# Fitting a nanobody to a helix and a strand of uridine kinase

A surface that mixes opposite charges with nonpolar patches is an awkward thing to bind. Each polar group the binder covers loses water and needs a replacement partner, while the nonpolar parts need a snug fit. This site on uridine kinase from Tumebacillus posed both problems across a helix and a neighboring strand.

The target sequence: MIFKLMHRVLLDKLNTQSRVLIGLDGFSGSGKTTLVDTLRTELALYNLPLTVVHLDDLITERSKRYNSGFDEWHEHYHLQWDAARIAETLFQSWARGDHQLPLDVYDSATGTVSLQPLEVPPNGILLVEGVFLQRAEWRDFYDFLLYLDCPRSTRFQRVSTRGHQDPNDPARLAVYERRYWAAEDHYLQTVQPLQRADLVLDSK

The starting nanobody: EVQLVESGGGLVQTGDSLRLSCAASGSISGAPFMAWFRQAPGKQRELVARVYDDGSPTYADFAKVRFTISRDTAKQTVYLQMSSLRPEDTAVYYCAVDNRYHMYWGQGTQVTVSS

Modelled complex:
Amino acid sequence: MIFKLMHRVLLDKLNTQSRVLIGLDGFSGSGKTTLVDTLRTELALYNLPLTVVHLDDLITERSKRYNSGFDEWHEHYHLQWDAARIAETLFQSWARGDHQLPLDVYDSATGTVSLQPLEVPPNGILLVEGVFLQRAEWRDFYDFLLYLDCPRSTRFQRVSTRGHQDPNDPARLAVYERRYWAAEDHYLQTVQPLQRADLVLDSK
Amino acid sequence: EVQLVESGGGLVQTGDSLRLSCAASGSISGAPFMAWFRQAPGKQRELVARVYDDGSPTYADFAKVRFTISRDTAKQTVYLQMSSLRPEDTAVYYCAVDNRYHMYWGQGTQVTVSS
Repeated sequence: MIFKLMHRVLLDKLNTQSRVLIGLDGFSGSGKTTLVDTLRTELALYNLPLTVVHLDDLITERSKRYNSGFDEWHEHYHLQWDAARIAETLFQSWARGDHQLPLDVYDSATGTVSLQPLEVPPNGILLVEGVFLQRAEWRDFYDFLLYLDCPRSTRFQRVSTRGHQDPNDPARLAVYERRYWAAEDHYLQTVQPLQRADLVLDSK
Repeated sequence: EVQLVESGGGLVQTGDSLRLSCAASGSISGAPFMAWFRQAPGKQRELVARVYDDGSPTYADFAKVRFTISRDTAKQTVYLQMSSLRPEDTAVYYCAVDNRYHMYWGQGTQVTVSS
């Protein structure tokens, strides 16, 4: 289904350029993982090379994004990702045709970031999925951008279930309000991602 | 540099069962899923089933009742148990694994179901 919605744009771009960049934007718990898996299997039917990069793999070390002296929403929006560095290592590198993307990859087991070059084919599709994808440093690189729209309460219930956490815990709710949801509100107000996306999908 | 080797295909009769196996020879630690696809002569390749790293499966509609996908994480191996086979199940069956960035494919194993 999703490939049909993208079909005309994808075919037109691939007729005229060797590389296509697709963004899948949406907040945590919106169903992006399921959509990525669907795209992997649908694009495999057409023998189109697909590389997927998950922005959660490219976050900064904890010391840069916690106890910074800034408000927690600022840490989550501005300090969680080094947007200028990612523009260089992922977006600009892909756009100029590099065969390796020099990604700074976060290892959750060790808490460290290290350079892990990603080999990519000379042609095909790069899919970048994550939150806050339409920030100014990145927005102009996408050939096609999807936004996966899902109500906050639904997303919160999903992430709570996945983490085996009480969705009604007041301390947890307070963290979400000041850190994650405040960052989401900032993104929605300043970037207006639903208005900018080429396609908005409801994931309920 | 993941390599996948399928086995267990062959010629069987309508109503028979087969178990396909696929072993990965490189690291697939962190891979979200392993999968089976099939391609019948003159047709497009189609998904049969996926199994995620937590063991949960998804199936194509034609496979829901008759096929079971499973994995052995220690052996880096995925299985497809096929029962009540029909002539329309005749195809090359391909194993696939996603290493988070790319999908890798096996060479395929032929399954032929005679009347």

All structures and binding outcomes here were computed, and none was tested by experiment. A script chose the changes, making each variant from the best sequence so far, the working design. Residues are numbered sequentially along each chain, without an antibody numbering scheme.

## CDR3 and CDR2 at the target's aspartates

The first change was R100T, in CDR3. The binder's Arg100 formed a salt bridge with the target's Asp57, lay against its His54 and made a backbone hydrogen bond to its Arg40. Predicted affinity fell. The variant could not be placed reliably on the target, perhaps because short, neutral threonine cannot replace the charge pair.

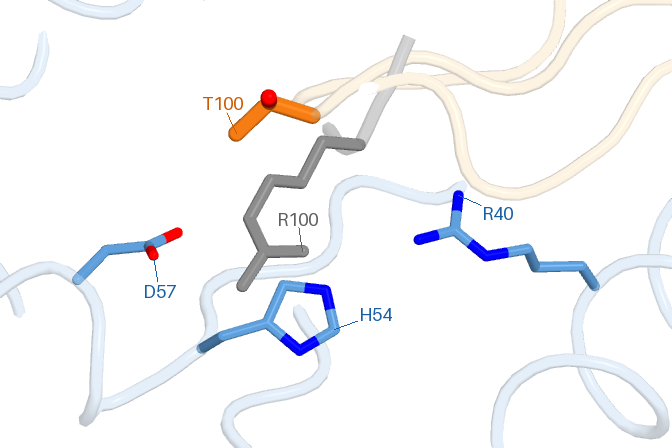
R100T laid onto the earlier design's pose, with the old side chain gray, the new one orange and target residues Arg40, His54 and Asp57 blue. Throughout, dashed lines are the polar contacts of just the one model drawn; only those that persist from model to model count as bonds in the text.

In CDR2, R50M and Y52M came together. The binder's Arg50 hydrogen-bonded to the backbone of target Asp37 and touched target Thr41, while its Tyr52 packed against that same aspartate and hydrogen-bonded to it. The pair was predicted to bind worse, and no dependable complex emerged. Methionine side chains cannot donate those bonds, a plausible cost, though neither change was isolated.

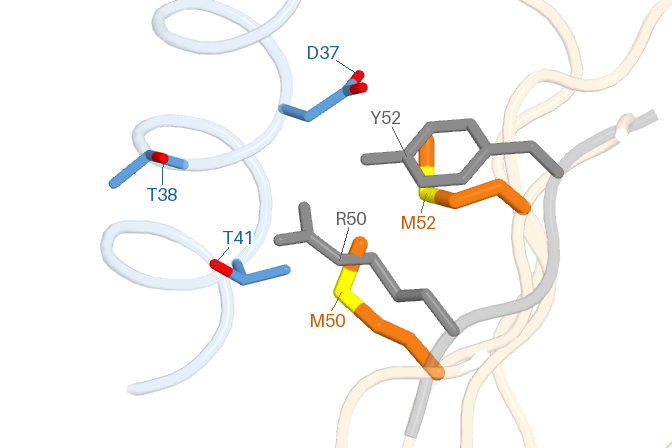
R50M and Y52M beside target Asp37, Thr38 and Thr41.

R100S returned to the binder arginine that paired with target Asp57. Predicted affinity dropped, and the binding geometry became uncertain. Like threonine, serine probably lacked the reach and charge for this spot.

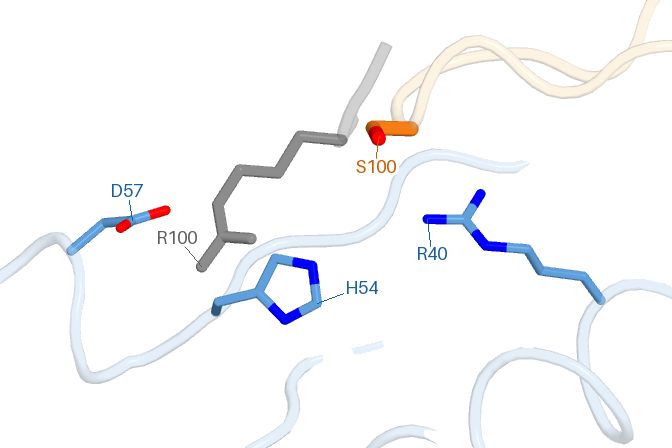
R100S with target Arg40, His54 and Asp57.

## CDR3 along the target strand

Y101R and H102R altered two neighbors in CDR3. Tyr101 paired backbone to backbone with target Val52 and rested on target Leu118, while His102 touched and hydrogen-bonded to target Thr51. This variant was predicted to bind worse. Its contacts could not be read with confidence, but three consecutive arginines may have put too much charge against a partly nonpolar surface.

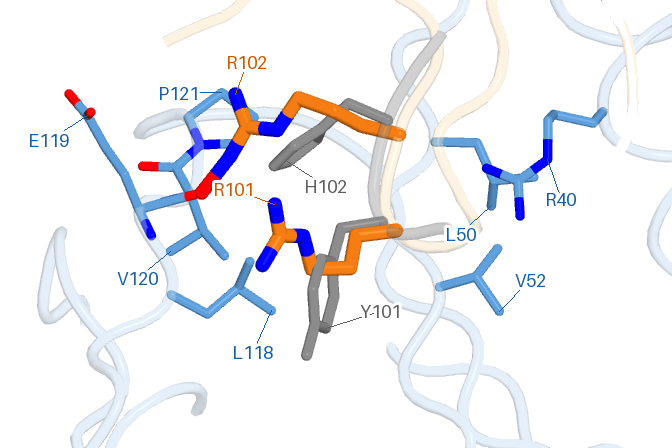
Y101R and H102R among target Arg40, Leu50, Val52 and Leu118 through Pro121.

H102E changed only the histidine facing target Thr51. Again predicted affinity fell, with no trustworthy placement. One possible reason is repulsion between the new glutamate and the target's nearby Glu119.

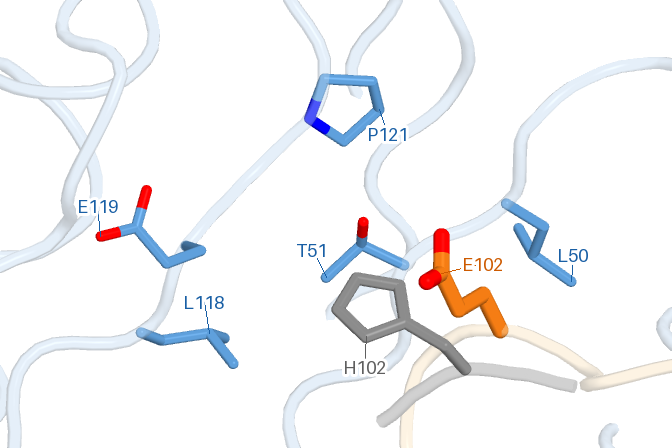
H102E laid onto the earlier design's pose, near target Thr51, Leu118 and Glu119.

## Around Asp37 and Arg40 on the target helix

F33Y and R100Y combined changes in CDR1 and CDR3. The binder's Phe33 lay against target Asp37 and Arg40, and its Arg100 supplied the salt bridge to target Asp57. The combination was predicted to bind worse and gave no convincing complex. Either the added hydroxyl or the lost charge could have been responsible.

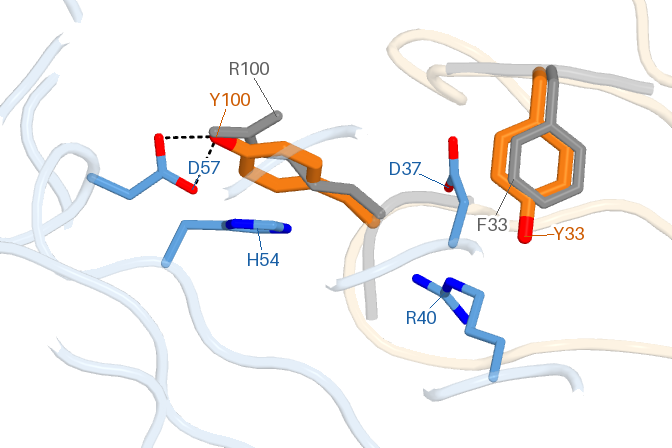
F33Y and R100Y with target Asp37, Arg40, His54 and Asp57.

D98W replaced the CDR3 aspartate that formed a salt bridge with target Arg40. Predicted affinity stayed about level, and the working design kept Asp98. The tryptophan spread over target Arg40, Leu50 and Val52, and the binder's Pro32, Phe37 and Leu47 gained contacts with the helix. However, binder Arg100 lost its contacts with target Arg40 and His54, and binder Met103 also let go of Arg40. The new packing seemed to balance the losses.

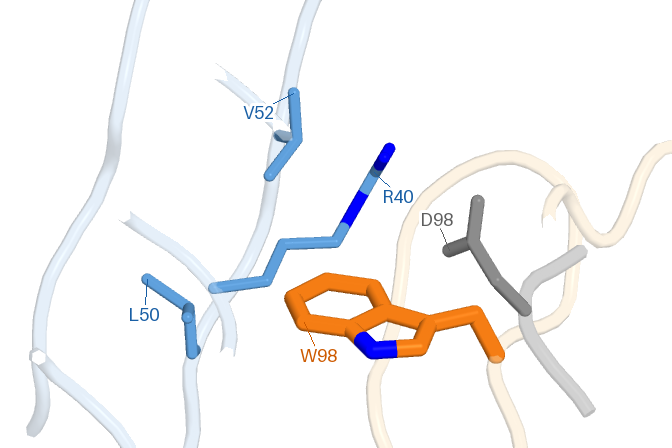
D98W beside target Arg40, Leu50 and Val52.

R50F and R100H put rings in place of two binder arginines, the first bonded to the backbone of target Asp37 and the second paired with target Asp57. Predicted affinity declined, leaving the nanobody's position unclear. Phenylalanine offers no side-chain hydrogen bond and histidine is mostly neutral, so both polar links may have suffered.

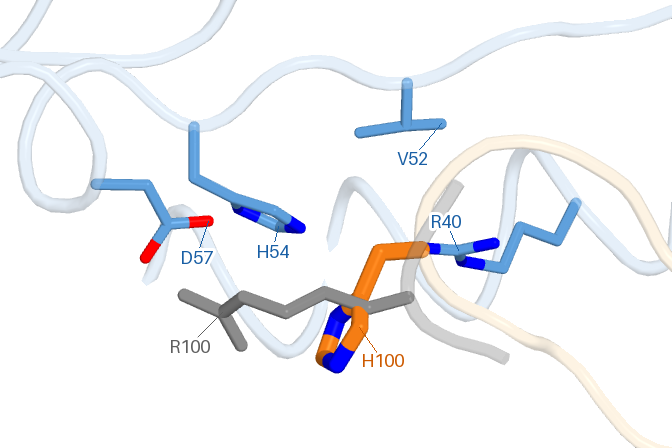
R100H laid onto the earlier design's pose, with target Arg40, Val52, His54 and Asp57.

Y52N shortened the CDR2 residue that touched and hydrogen-bonded to target Asp37. The variant was predicted to bind about as well as the working design and was not kept. Asparagine only grazed the aspartate, while binder Arg50 now packed against it. The tyrosine's hydrogen bond was apparently dispensable.

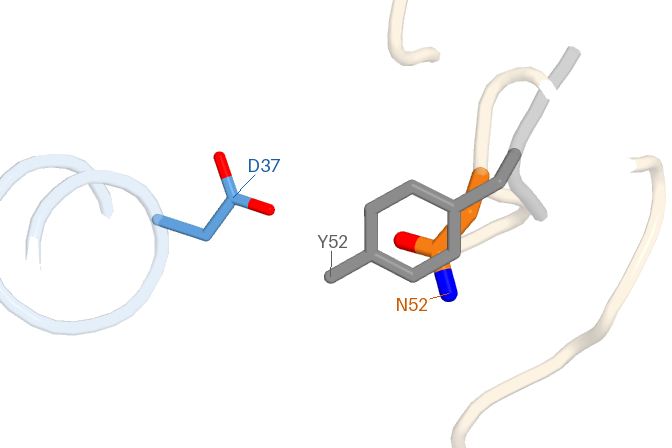
Y52N next to target Asp37.

P32Y and F33Y placed adjacent tyrosines in CDR1. Pro32 had no consistent contact with the target, whereas Phe33 covered target Asp37 and Arg40. Together the changes lowered predicted affinity. Without a reliable structure, this variant alone could not show which tyrosine was at fault.

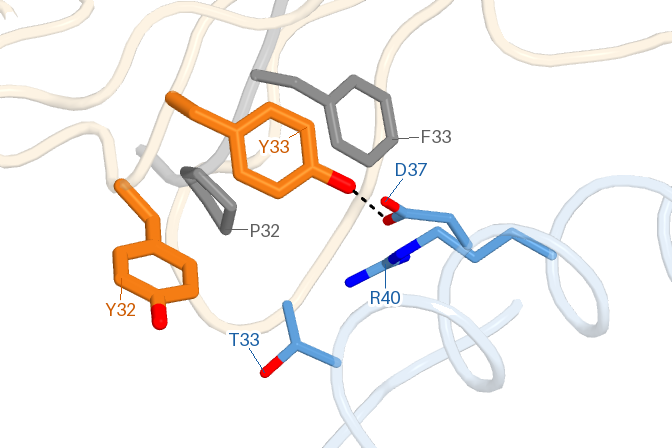
P32Y and F33Y near target Thr33, Asp37 and Arg40.

F33Y was then tried alone, adding one hydroxyl to the ring against target Asp37 and Arg40. It too was predicted to bind worse, with no well-defined complex. The hydroxyl may have crowded the site or been buried without a partner. This change could therefore account for both earlier pairs that contained it, though their other changes might also have contributed.

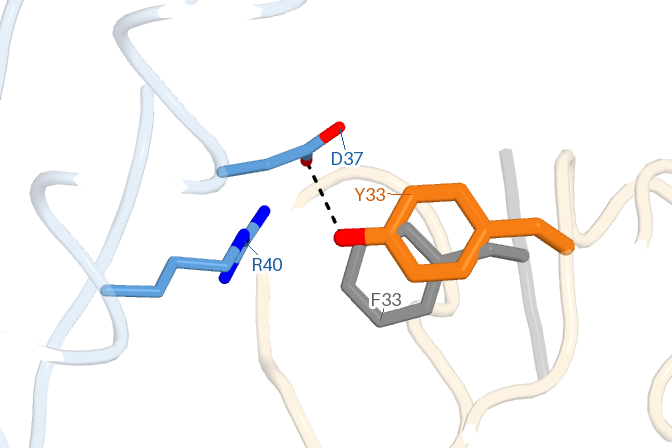
F33Y with target Asp37 and Arg40.

## The rings facing the strand and the helix

Y101H put a smaller ring at the CDR3 position that paired with the backbone of target Val52 and leaned on target Leu118. Predicted affinity rose, and this became the working design. His101 preserved both contacts and added a second hydrogen bond to the Val52 backbone. Its ring nitrogens sit closer to the main chain than tyrosine's hydroxyl does, which probably suited the adjacent strand.

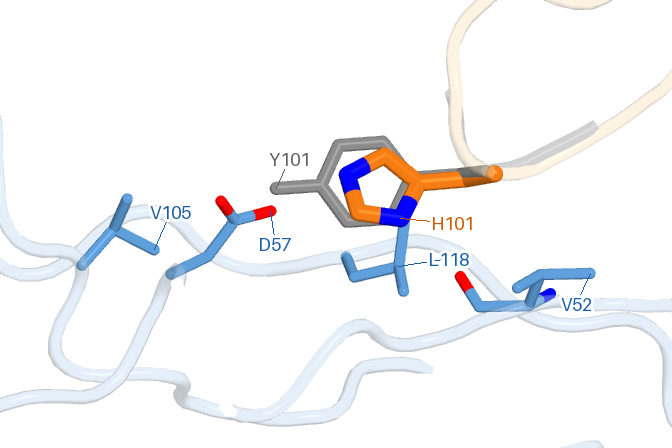
Y101H among target Val52, Asp57, Val105 and Leu118.

Y52F and H102Q followed. In the new working design, binder Tyr52 touched target Asp37 without a hydrogen bond, and binder His102 still engaged target Thr51. The variant was predicted to bind better, so both changes were carried forward. Phe52 maintained the packing, while Gln102 retained the Thr51 contacts and added a hydrogen bond to the backbone of target Glu119. A flexible, neutral amide serving two partners is an appealing explanation, but the changes were not tested separately.

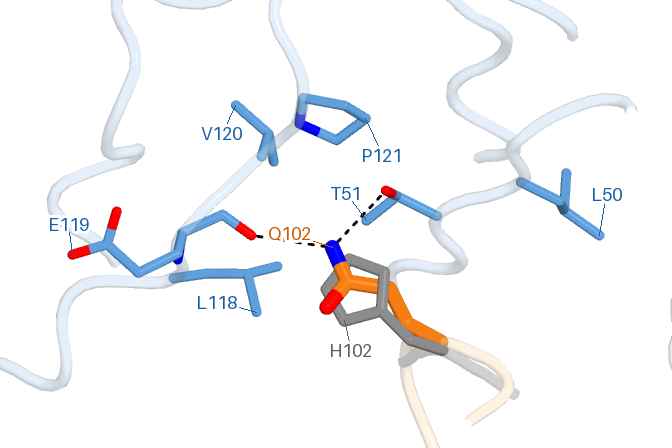
H102Q with target Leu50, Thr51 and Leu118 through Pro121.

F33R and H101W altered both parts of the interface. Binder Phe33 now touched target Asp37, Arg40 and Thr41, and binder His101 made its two bonds to target Val52. Predicted affinity fell sharply, and no credible arrangement was found. Arginine may have been repelled by target Arg40, and tryptophan may have been too bulky beside the strand, but their shares of the loss are unknown.

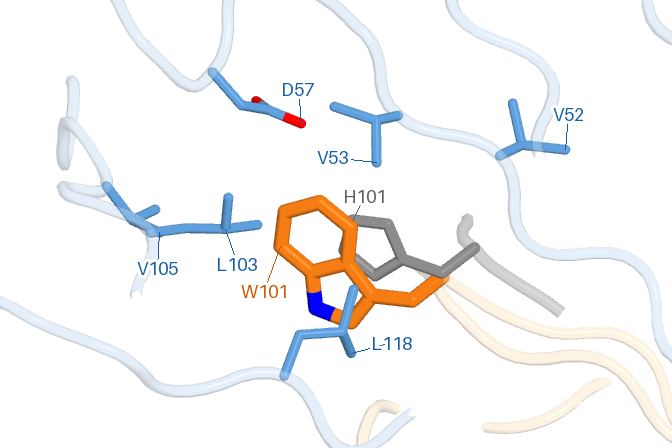
H101W near target Val52, Val53, Asp57, Leu103, Val105 and Leu118.

## CDR1 against the helix

F33S removed the binder ring lying across target Asp37, Arg40 and Thr41. The result was predicted to bind worse. Serine made no lasting contact, binder Arg50 lost its packing against Thr41, and binder Asp98 came close to the similarly charged Asp37. The ring probably helped position its neighbors as well as covering the helix.

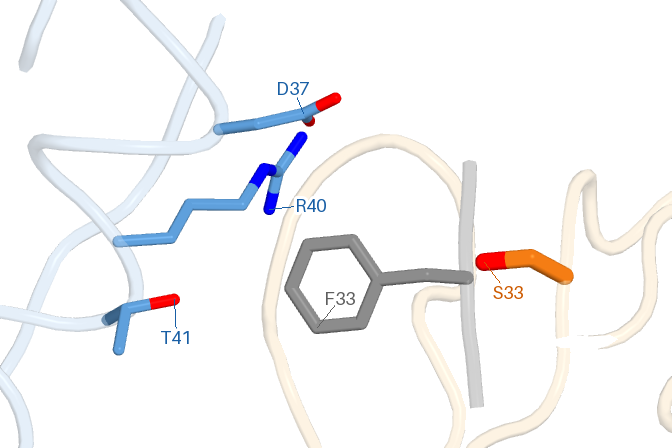
F33S beside target Asp37, Arg40 and Thr41.

P32Y, this time alone, replaced a binder proline that by now touched target Arg40. Predicted affinity rose, and the change was kept. Tyr32 lay against target Asp37 and Arg40 and hydrogen-bonded to the aspartate. Binder Phe33 gave up its Asp37 contact, while binder Arg50 gained one and binder Leu47 met target Thr41. Tyrosine likely suited this position because both ring and hydroxyl found partners.

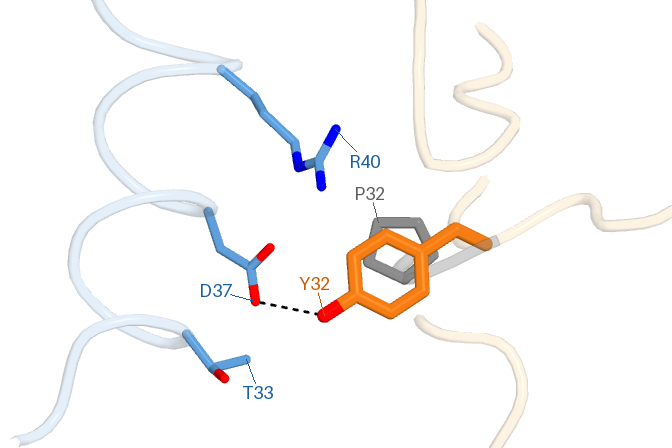
P32Y with target Thr33, Asp37 and Arg40.

## The whole interface

The best design carried P32Y, Y52F, Y101H and H102Q. It was predicted to bind far better than the starting nanobody, with a confidently modelled interface.

Its sequence: EVQLVESGGGLVQTGDSLRLSCAASGSISGAYFMAWFRQAPGKQRELVARVFDDGSPTYADFAKVRFTISRDTAKQTVYLQMSSLRPEDTAVYYCAVDNRHQMYWGQGTQVTVSS

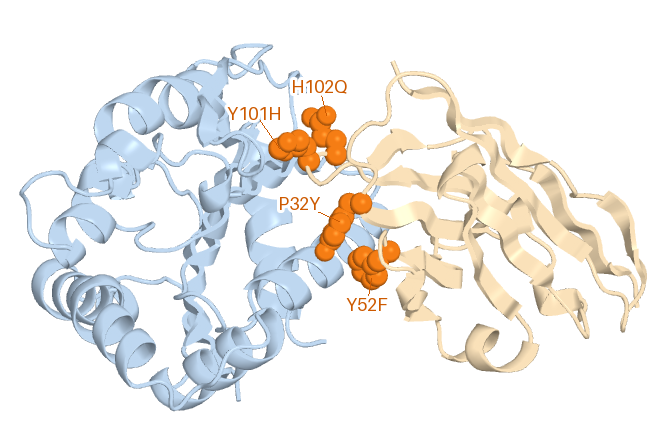
The final complex, with the target pale blue, the binder pale orange and side chains that differ from the start as orange spheres.

Against the target helix, the predictions favored three binder rings: Tyr32 to hydrogen-bond with target Asp37, Phe52 to pack beside it, and Phe33 to cover target Arg40 and Thr41. Binder Arg50 held the Asp37 backbone, and framework residues Phe37, Leu47 and Trp105 added nonpolar packing. At binder position 98, a salt-bridging aspartate and a broadly packing tryptophan fared about equally.

Along the strand, they favored largely neutral side chains able to hydrogen-bond to the target's backbone, with binder His101 facing Val52 and binder Gln102 reaching Glu119 while holding Thr51. Binder position 100 did best with a long, positive arginine for target Asp57.

The predictions argued against replacing that arginine, against making binder Phe33 smaller or more polar, and against glutamate at binder position 102. Nonpolar replacements for binder Arg50, arginines at 101 and 102, and tryptophan at 101 also looked unfavorable, although each was tried only alongside another change.